# Side-chain preferences at a nanobody interface with a bacterial SCP2 domain

The starting design is a 121-residue nanobody (VHH) set against helices and a neighbouring strand of its target, a bacterial SCP2 sterol-binding domain-containing protein. All structures and binding outcomes here are computed, and none has been checked by experiment.

Target sequence: MNSARLNTIDEVIASMPQRFQPEASRKLQADFQWQISGPGGRNFCLRVNDGSLQVVDGLVPEPSVTFSTDDVTYLRLVNGDIKGMTAILTRKLTMRGSIYLASKMDVIFK

Starting design: QVQLVESGGGLVQPGGSLRLSCAASGFTFDDDLMNWVRQPPGKGLEWVSGIFFDGSYTTYADSVEGRFTIIRDNDKKMVYLQMTSLKTEDTAVYYCARYYTDDDGPSKYHEGQGTQVTVSS

Predicted structure:
């Protein structure tokens, strides 16, 4: 199996169950809302509840943290071309809500 | 009054080592994601490393991974950057930075005054 790059947000979403780390999400309950603009963008939420993952299409009412970026930057993030903190520093990624929970994204999803 | 004070910079030869320190005061240090960022001569800010609130995970820019180590001591409210195998491209002003938000507001960066690192033969 080659380590193919992800080229669409649909491919990233399909990969989420494999990327999800249940043990790293124990005792966590969080809605990680993604708002991705651009032609290939979409909104979706990664709902984490104590070792389980549900991918919810669209916007949830009260997310724990909201990430906003464009489709190009998002694909660069998930493919490892740019680090999250670099994207934040250069204003290509913004977030609102819990920084603590946001910092857990790299632990919960590999 | 929030303060971040960096120290430990200096002139070092390529291949050398330095340990930068950051003393934090005026905020709840244990709740913040702490980072090192740097500004090379004539360039903008470049993120270097980050460390989770409890020290459990560290992250690094590709250019420094394997050479730099970020450490935090929440009891002393200190962040360190242990730099080894230094290269001339590591020359920069290094800033300790907190990344935080006021409740559900937009996230913010706050950095100190910086400490100069110069790597030159």
């Amino acid at each position: 199996m080659n380590s193919a790059r992800l080229n669409t947000i649909d491919e990233v979403i399909a990969s989420m169950p494999q990327r999800f780390q249940p043990e790293a999400s124990r005792k966590l309950q969080a809605d990680f809302q993604w708002q991705i603009s651009g032609p290939g963008g979409r909104n979706f939420c990664l709902r984490v509840n104590d070792g389980s993952l549900q991918v919810v299409d669209g916007l949830v009412p009260e997310p724990s943290v909201t990430f906003s970026t464009d489709d190009v930057t998002y694909l660069r993030l998930v493919n490892g071309d740019i680090k999250g903190m670099t994207a934040i520093l250069t204003r290509k990624l913004t977030m609102r809500g819990s920084i603590y929970l946001a910092s857990k994204m790299d632990v919960i999803f590999k | 009054q929030v303060q971040l004070v960096e120290s430990g910079g200096g002139l070092v030869q390529p291949g050398g080592s330095l340990r930068l320190s950051c003393a934090a005061s005026g905020f709840t240090f244990d709740d913040d994601l702490m980072n090192w960022v740097r500004q090379p001569p004539g360039k903008g800010l470049e993120w270097v490393s980050g460390i989770f609130f409890d020290g459990s995970y560290t992250t690094y820019a590709d250019s420094v991974e394997g050479r730099f180590t970020i450490i935090r001591d929440n009891d002393k409210k200190m962040v360190y950057l242990q730099m080894t195998s230094l290269k001339t491209e590591d020359t920069a002003v290094y800033y300790c930075a907190r990344y935080y938000t006021d409740d559900d507001g937009p996230s913010k960066y706050h950095e100190g005054q910086g400490t100069q690192v110069t790597v030159s033969s």

Residues are numbered sequentially along each chain, without an antibody numbering scheme. In the starting model, binder L33, W47, Y99 and Y109 gather around target M85, part of a hydrophobic patch that includes I88 and L89. Binder F52, F53 and Y57 face the helical stretch from target I99 to V107. The nanobody's CDR3 loop runs beside target M95 and R96, and binder D62 forms a salt bridge with target K83.

Each round makes one swap in the running best and is judged against it.

## 1. F52L

Binder F52, whose ring rests against target S103 and V107, becomes leucine. Predicted binding under F52L is greatly improved, and this variant becomes the running best.

L52 lies against target I99, Y100 and S103. Binder Y57 also leaves target V107 for S103 and gains a hydrogen bond to target D106. The smaller, branched side chain probably fits this helix better while letting its neighbour settle.

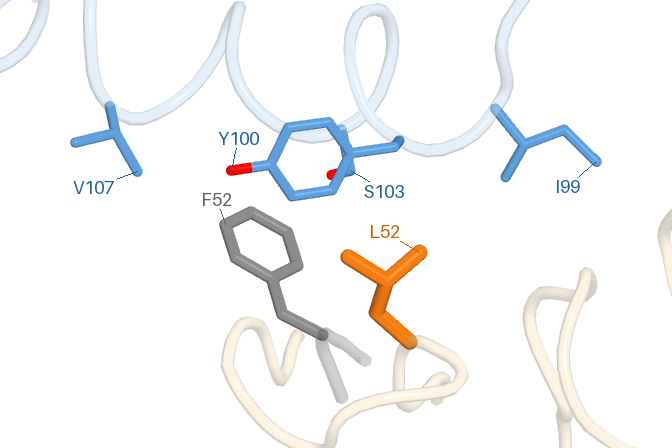
F52L is shown with the old side chain in gray, the new one in orange, and target I99, Y100, S103 and V107 in blue. The close-ups each come from a single predicted structure, whose polar contacts are dashed; the text follows the consensus of the predictions, so the two can differ.

## 2. L52I

Binder L52, in contact with target I99, Y100 and S103, is exchanged for its isomer isoleucine. Given L52I, the binder is expected to bind about as well as before, and leucine stays.

I52 reaches the same residues. Elsewhere, binder Y109 gains target M85 and binder T101 loses target I99. The site seems to accept either branching pattern in an aliphatic side chain of this size.

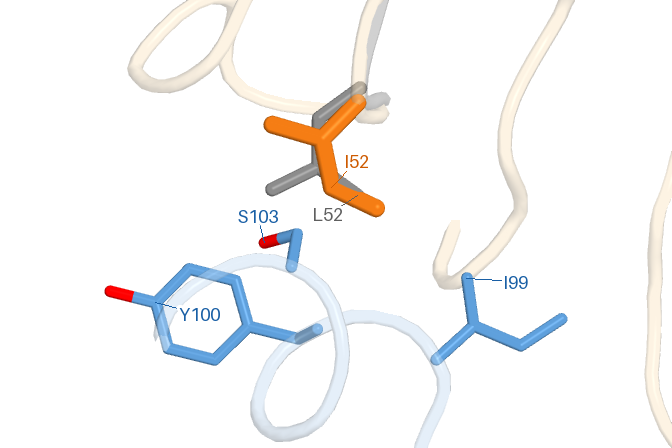
L52I is shown beside target I99, Y100 and S103.

## 3. Y57H

Histidine replaces binder Y57, which leans on target S103 and D106 and hydrogen-bonds to the latter. Y57H is a predicted loss for binding, so tyrosine is kept.

H57 only grazes those residues, and the hydrogen bond from binder S56 to target K104 disappears. Histidine is probably too short to put a donor where the tyrosine hydroxyl meets the aspartate.

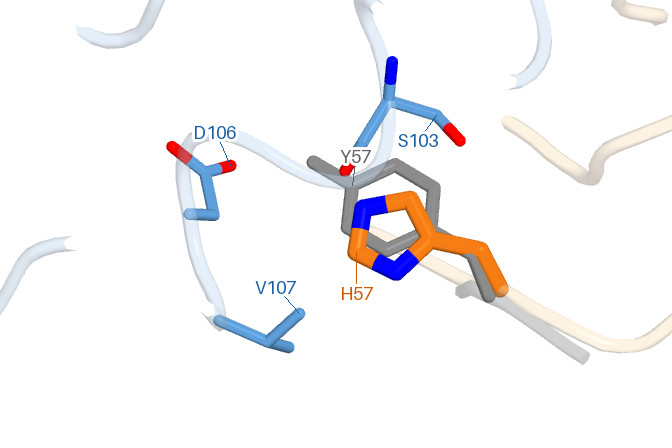
Y57H is shown with target S103, D106 and V107.

## 4. Y109F

Binder Y109, which in the running best contacts only target L89, loses its hydroxyl to become phenylalanine. Modelled binding under Y109F is improved, and the swap is carried forward.

F109 covers target M85, I88 and L89, although binder Y99 loses target M95 and binder T101 loses target I99. With no polar group to bury or keep solvated, the ring can plausibly sit more fully on this hydrophobic patch.

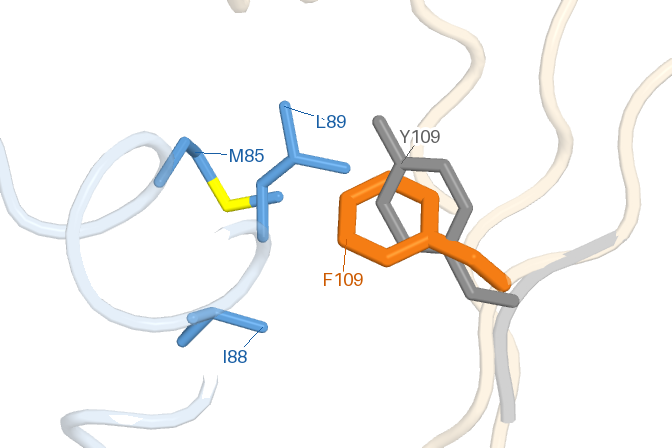
Y109F is shown against target M85, I88 and L89.

## 5. F109V

Valine takes the place of binder F109, which spans target M85, I88 and L89. With F109V, the binder is predicted to bind worse, and the running best stands.

V109 reaches only target L89. Binder Y99 and T101 recover target M95 and I99, respectively, but this apparently cannot make up for the ring. The position seems to need reach as well as hydrophobicity.

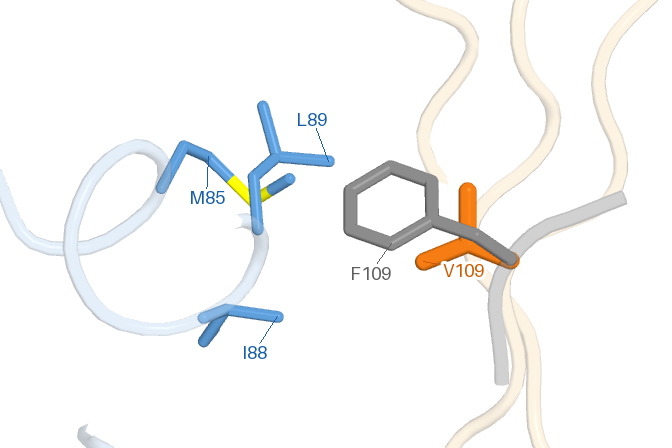
F109V is shown with target M85, I88 and L89.

## 6. S107G

Binder S107 hydrogen-bonds to the backbone of target M95 through both its main chain and its side chain, and here it becomes glycine. S107G is a computed gain for binding and joins the running best.

G107 keeps the main-chain bond, while binder T101 trades a hydrogen bond to the backbone of target G97 for contact with I99. Glycine's small size and flexibility may let the loop lie more comfortably along the strand.

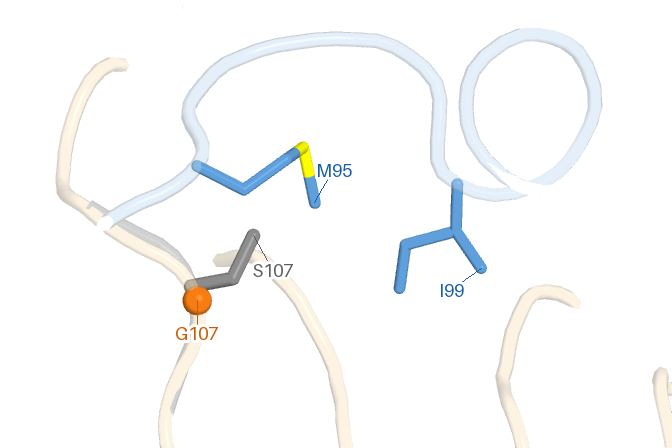
S107G is shown near target M95 and I99.

## 7. L33D

Binder L33, which sits against target M85, is changed to aspartate. Predicted binding under L33D is severely impaired, and leucine is retained.

The binder shifts on the target, with D33 touching target I99 and hydrogen-bonding to its backbone. Binder W47, L52 and F53 lose target K83, S103 and Y100, respectively, while binder L45, Y57 and T59 find new contacts. The likely cause is the cost of burying a charge amid hydrophobic surfaces.

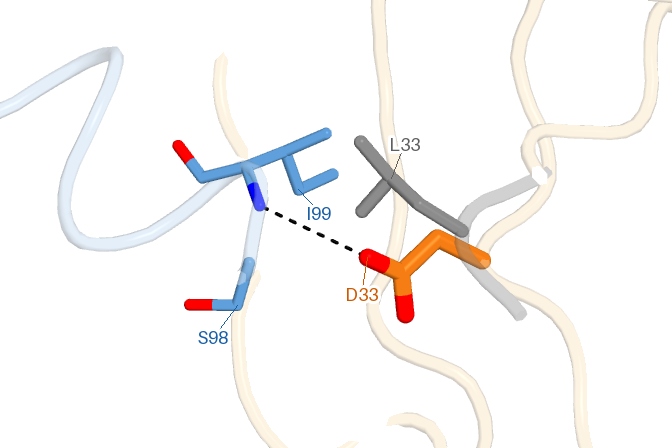
L33D is shown with target S98 and I99, the old binder overlaid on the new pose.

## 8. L52W

Tryptophan is placed at binder position 52, where leucine meets target I99, Y100 and S103. Given L52W, the binder is expected to bind worse, so the swap is dropped.

W52 contacts target S103, K104 and V107. Binder Y57 returns to target V107, and the hydrogen bonds to target D106 and K104 are lost. The arrangement resembles that with phenylalanine, suggesting that an aromatic ring here displaces its neighbours.

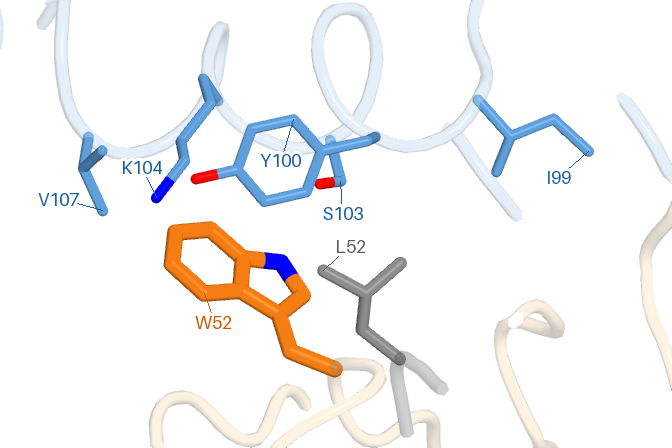
L52W is shown among target I99, Y100, S103, K104 and V107.

## 9. G107L

Binder G107, paired backbone to backbone with target M95, becomes leucine. G107L is a predicted loss for binding, and glycine remains.

L107 keeps the pairing and adds contact with target I88 and M95. However, binder L52, Y99 and T101 all lose target I99, even as binder L33 gains it and the loop forms hydrogen bonds to target G97. The added bulk appears to disturb more useful packing than it supplies.

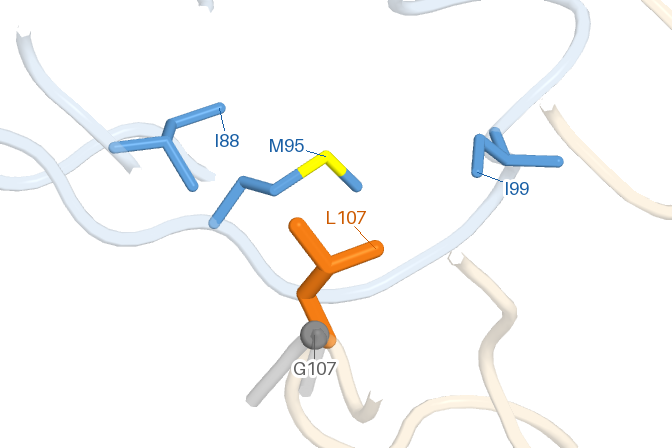
G107L is shown with target I88, M95 and I99.

## 10. P106N

Asparagine replaces binder P106, which lies against target R96. Computed binding under P106N is essentially preserved, and the running best keeps proline.

N106 maintains the contact and adds a hydrogen bond to the arginine. The loop also bonds to the backbone of target G97, while binder T101 loses target I99. The new hydrogen bonds may do little more than replace bonds to water.

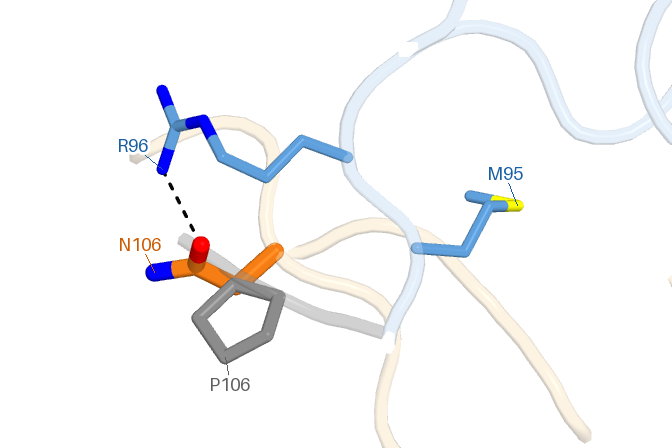
P106N is shown beside target M95 and R96.

## 11. F53D

Binder F53, whose ring meets target Y100, becomes aspartate. With F53D, the binder is predicted to bind much as before, and the swap is not adopted.

D53 has no lasting contact with the target, so the aromatic contact seems to contribute little. Unlike at binder position 33, a carboxylate here can presumably stay in solvent.

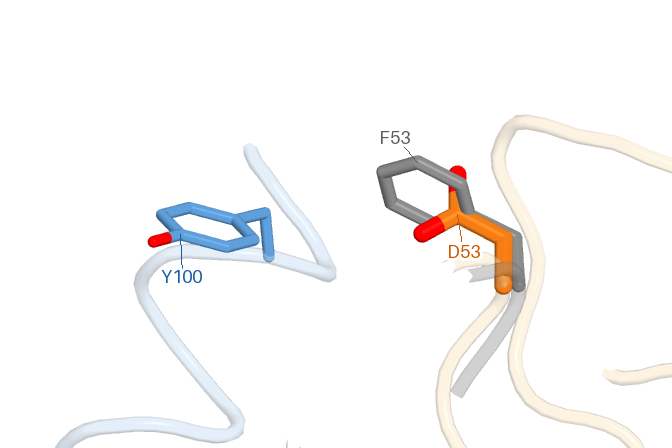
F53D is shown with target Y100.

## 12. G105E

Binder G105, which only brushes target R96, is changed to glutamate. G105E is binding-neutral in the prediction, leaving the running best unchanged.

E105 remains at the fringe of the arginine and forms no salt bridge, so a nearby opposite charge is apparently not enough. New contacts from binder L45 to target L89 and from binder T101 to target G97 bring no evident benefit.

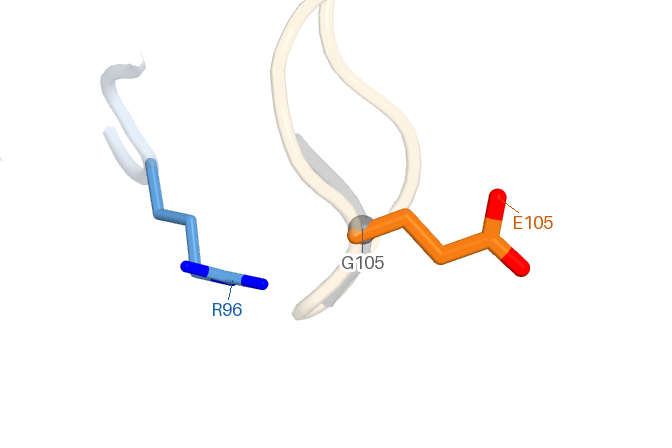
G105E is shown near target R96.

## 13. L52G

A swap to glycine removes the side chain of binder L52, which touches target I99, Y100 and S103. Modelled binding under L52G is impaired, and leucine stays.

G52 makes no persistent contact, and binder S56 loses its bond to target K104. Binder F53 and Y57 pick up target I99 and V107, respectively. Taken with the other variants here, this suggests a space best filled by a medium-sized aliphatic group.

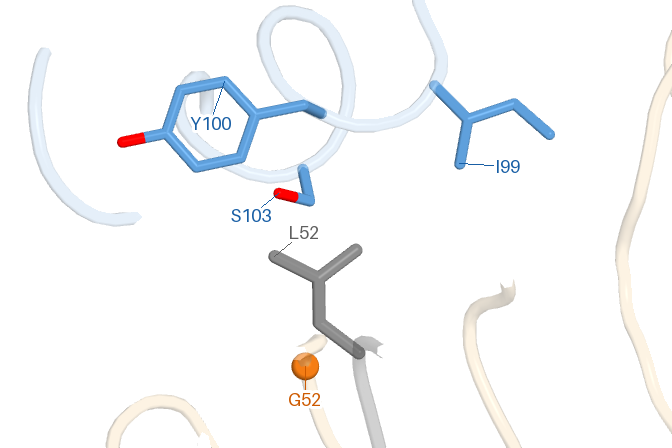
L52G is shown with target I99, Y100 and S103.

## 14. T101R

Arginine replaces binder T101, which rests on target I99. Given T101R, the binder is expected to bind about equally well, and threonine is kept.

R101 instead lies against target G97 and hydrogen-bonds to its backbone. One modest interaction probably substitutes for another.

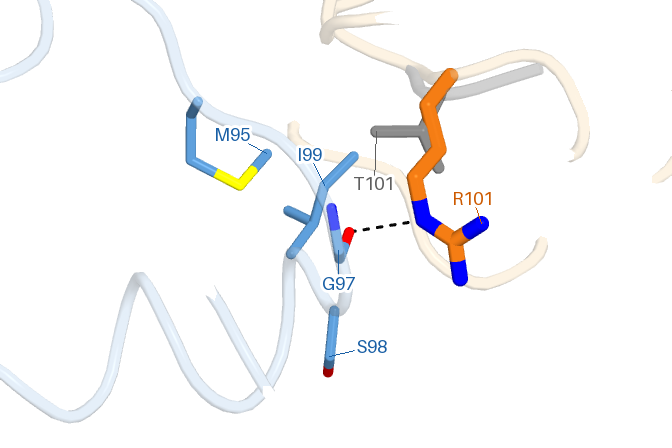
T101R is shown alongside target M95, G97, S98 and I99.

## 15. T101V

Binder T101, still against target I99, now becomes the similarly shaped but nonpolar valine. T101V is predicted to be binding-neutral and is not carried forward.

V101 holds the contact with target I99, while binder Y99 loses it. As the arginine variant also suggests, little seems to depend on the threonine hydroxyl.

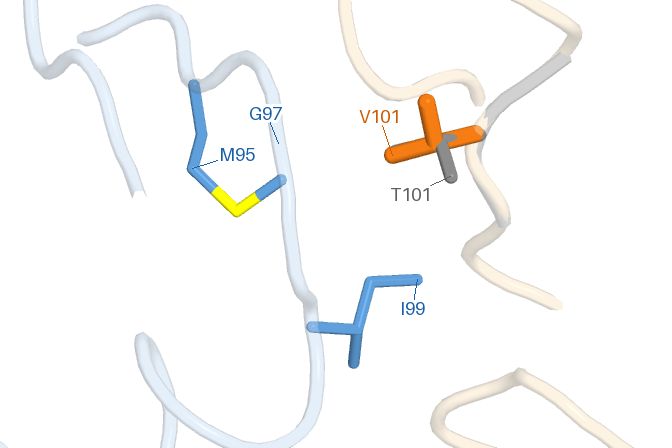
T101V is shown with target M95, G97 and I99.

## 16. F109V

Valine again replaces binder F109 over target M85, I88 and L89, this time with glycine at binder position 107. Predicted binding under F109V is impaired, so phenylalanine remains.

V109 once more touches only target L89, which binder W47 now also reaches. The agreement with round 5 supports the inference that the ring's coverage matters with either version of the loop.

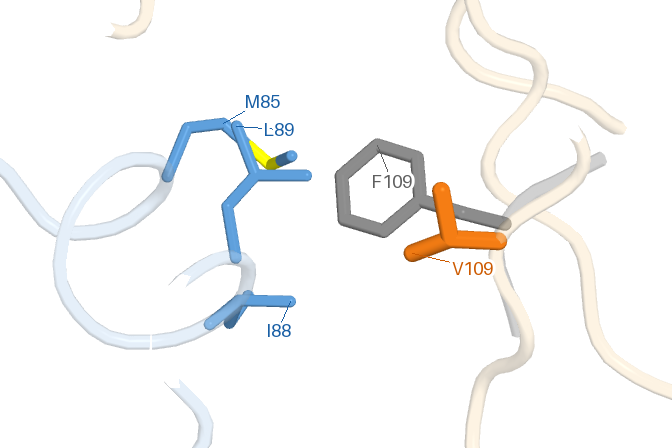
F109V is shown against target M85, I88 and L89.

## 17. D104S

Binder D104, whose backbone hydrogen-bonds to target R96, becomes serine. With D104S, the binder is predicted to bind about the same, and the running best is unchanged.

S104 makes the same bond. Because that interaction uses the binder's main chain, the negative charge is probably dispensable.

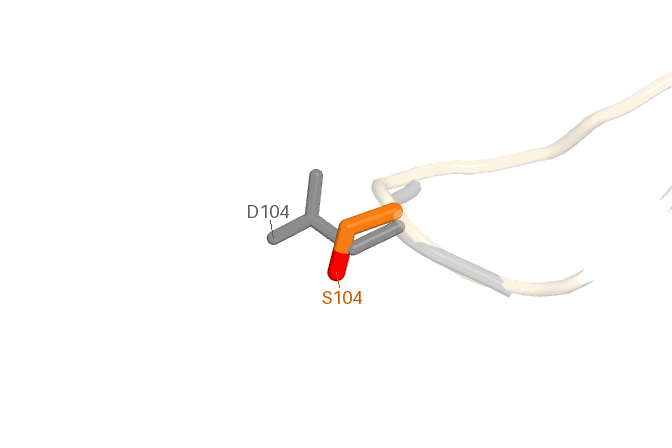
D104S is shown with no target residue near enough to draw.

## The best design and what the target favors

The best design overall carries F52L, Y109F and S107G. Its predicted binding is far better than that of the starting design, and its interface is modelled with confidence.

Final design: QVQLVESGGGLVQPGGSLRLSCAASGFTFDDDLMNWVRQPPGKGLEWVSGILFDGSYTTYADSVEGRFTIIRDNDKKMVYLQMTSLKTEDTAVYYCARYYTDDDGPGKFHEGQGTQVTVSS

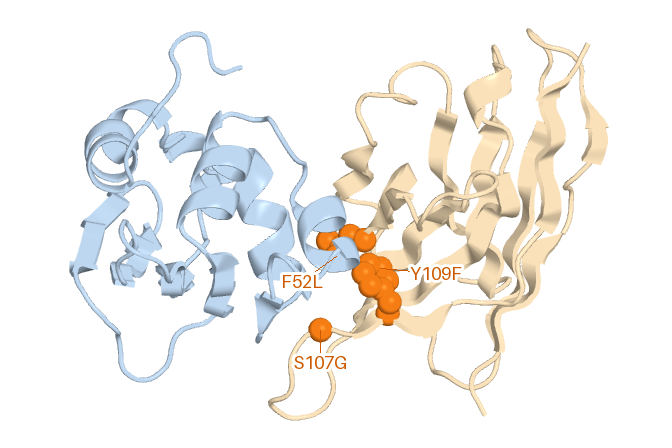
The whole final complex is shown with the target in pale blue, the binder in pale orange, and side chains that differ from the start as orange spheres.

The predictions favor nonpolar cover for target M85, I88 and L89. At binder position 109, phenylalanine does better than tyrosine or valine, and at position 33 leucine does far better than aspartate. Binder V37, W47 and Y99 also touch this patch, and binder D62 pairs with target K83, but their importance is untested.

Along the target helix from I99 to D106, the models favor leucine or isoleucine at binder position 52, with a tyrosine at 57 that can hydrogen-bond to target D106. Beside target M95, they favor backbone pairing through a glycine at binder position 107. Binder positions 53, 101, 104, 105 and 106 tolerate the swaps tried without a clear gain.

On these predictions, a binder should avoid a negative charge at 33, an aromatic ring or glycine at 52, shorter side chains at 57 and 109, and bulk at 107.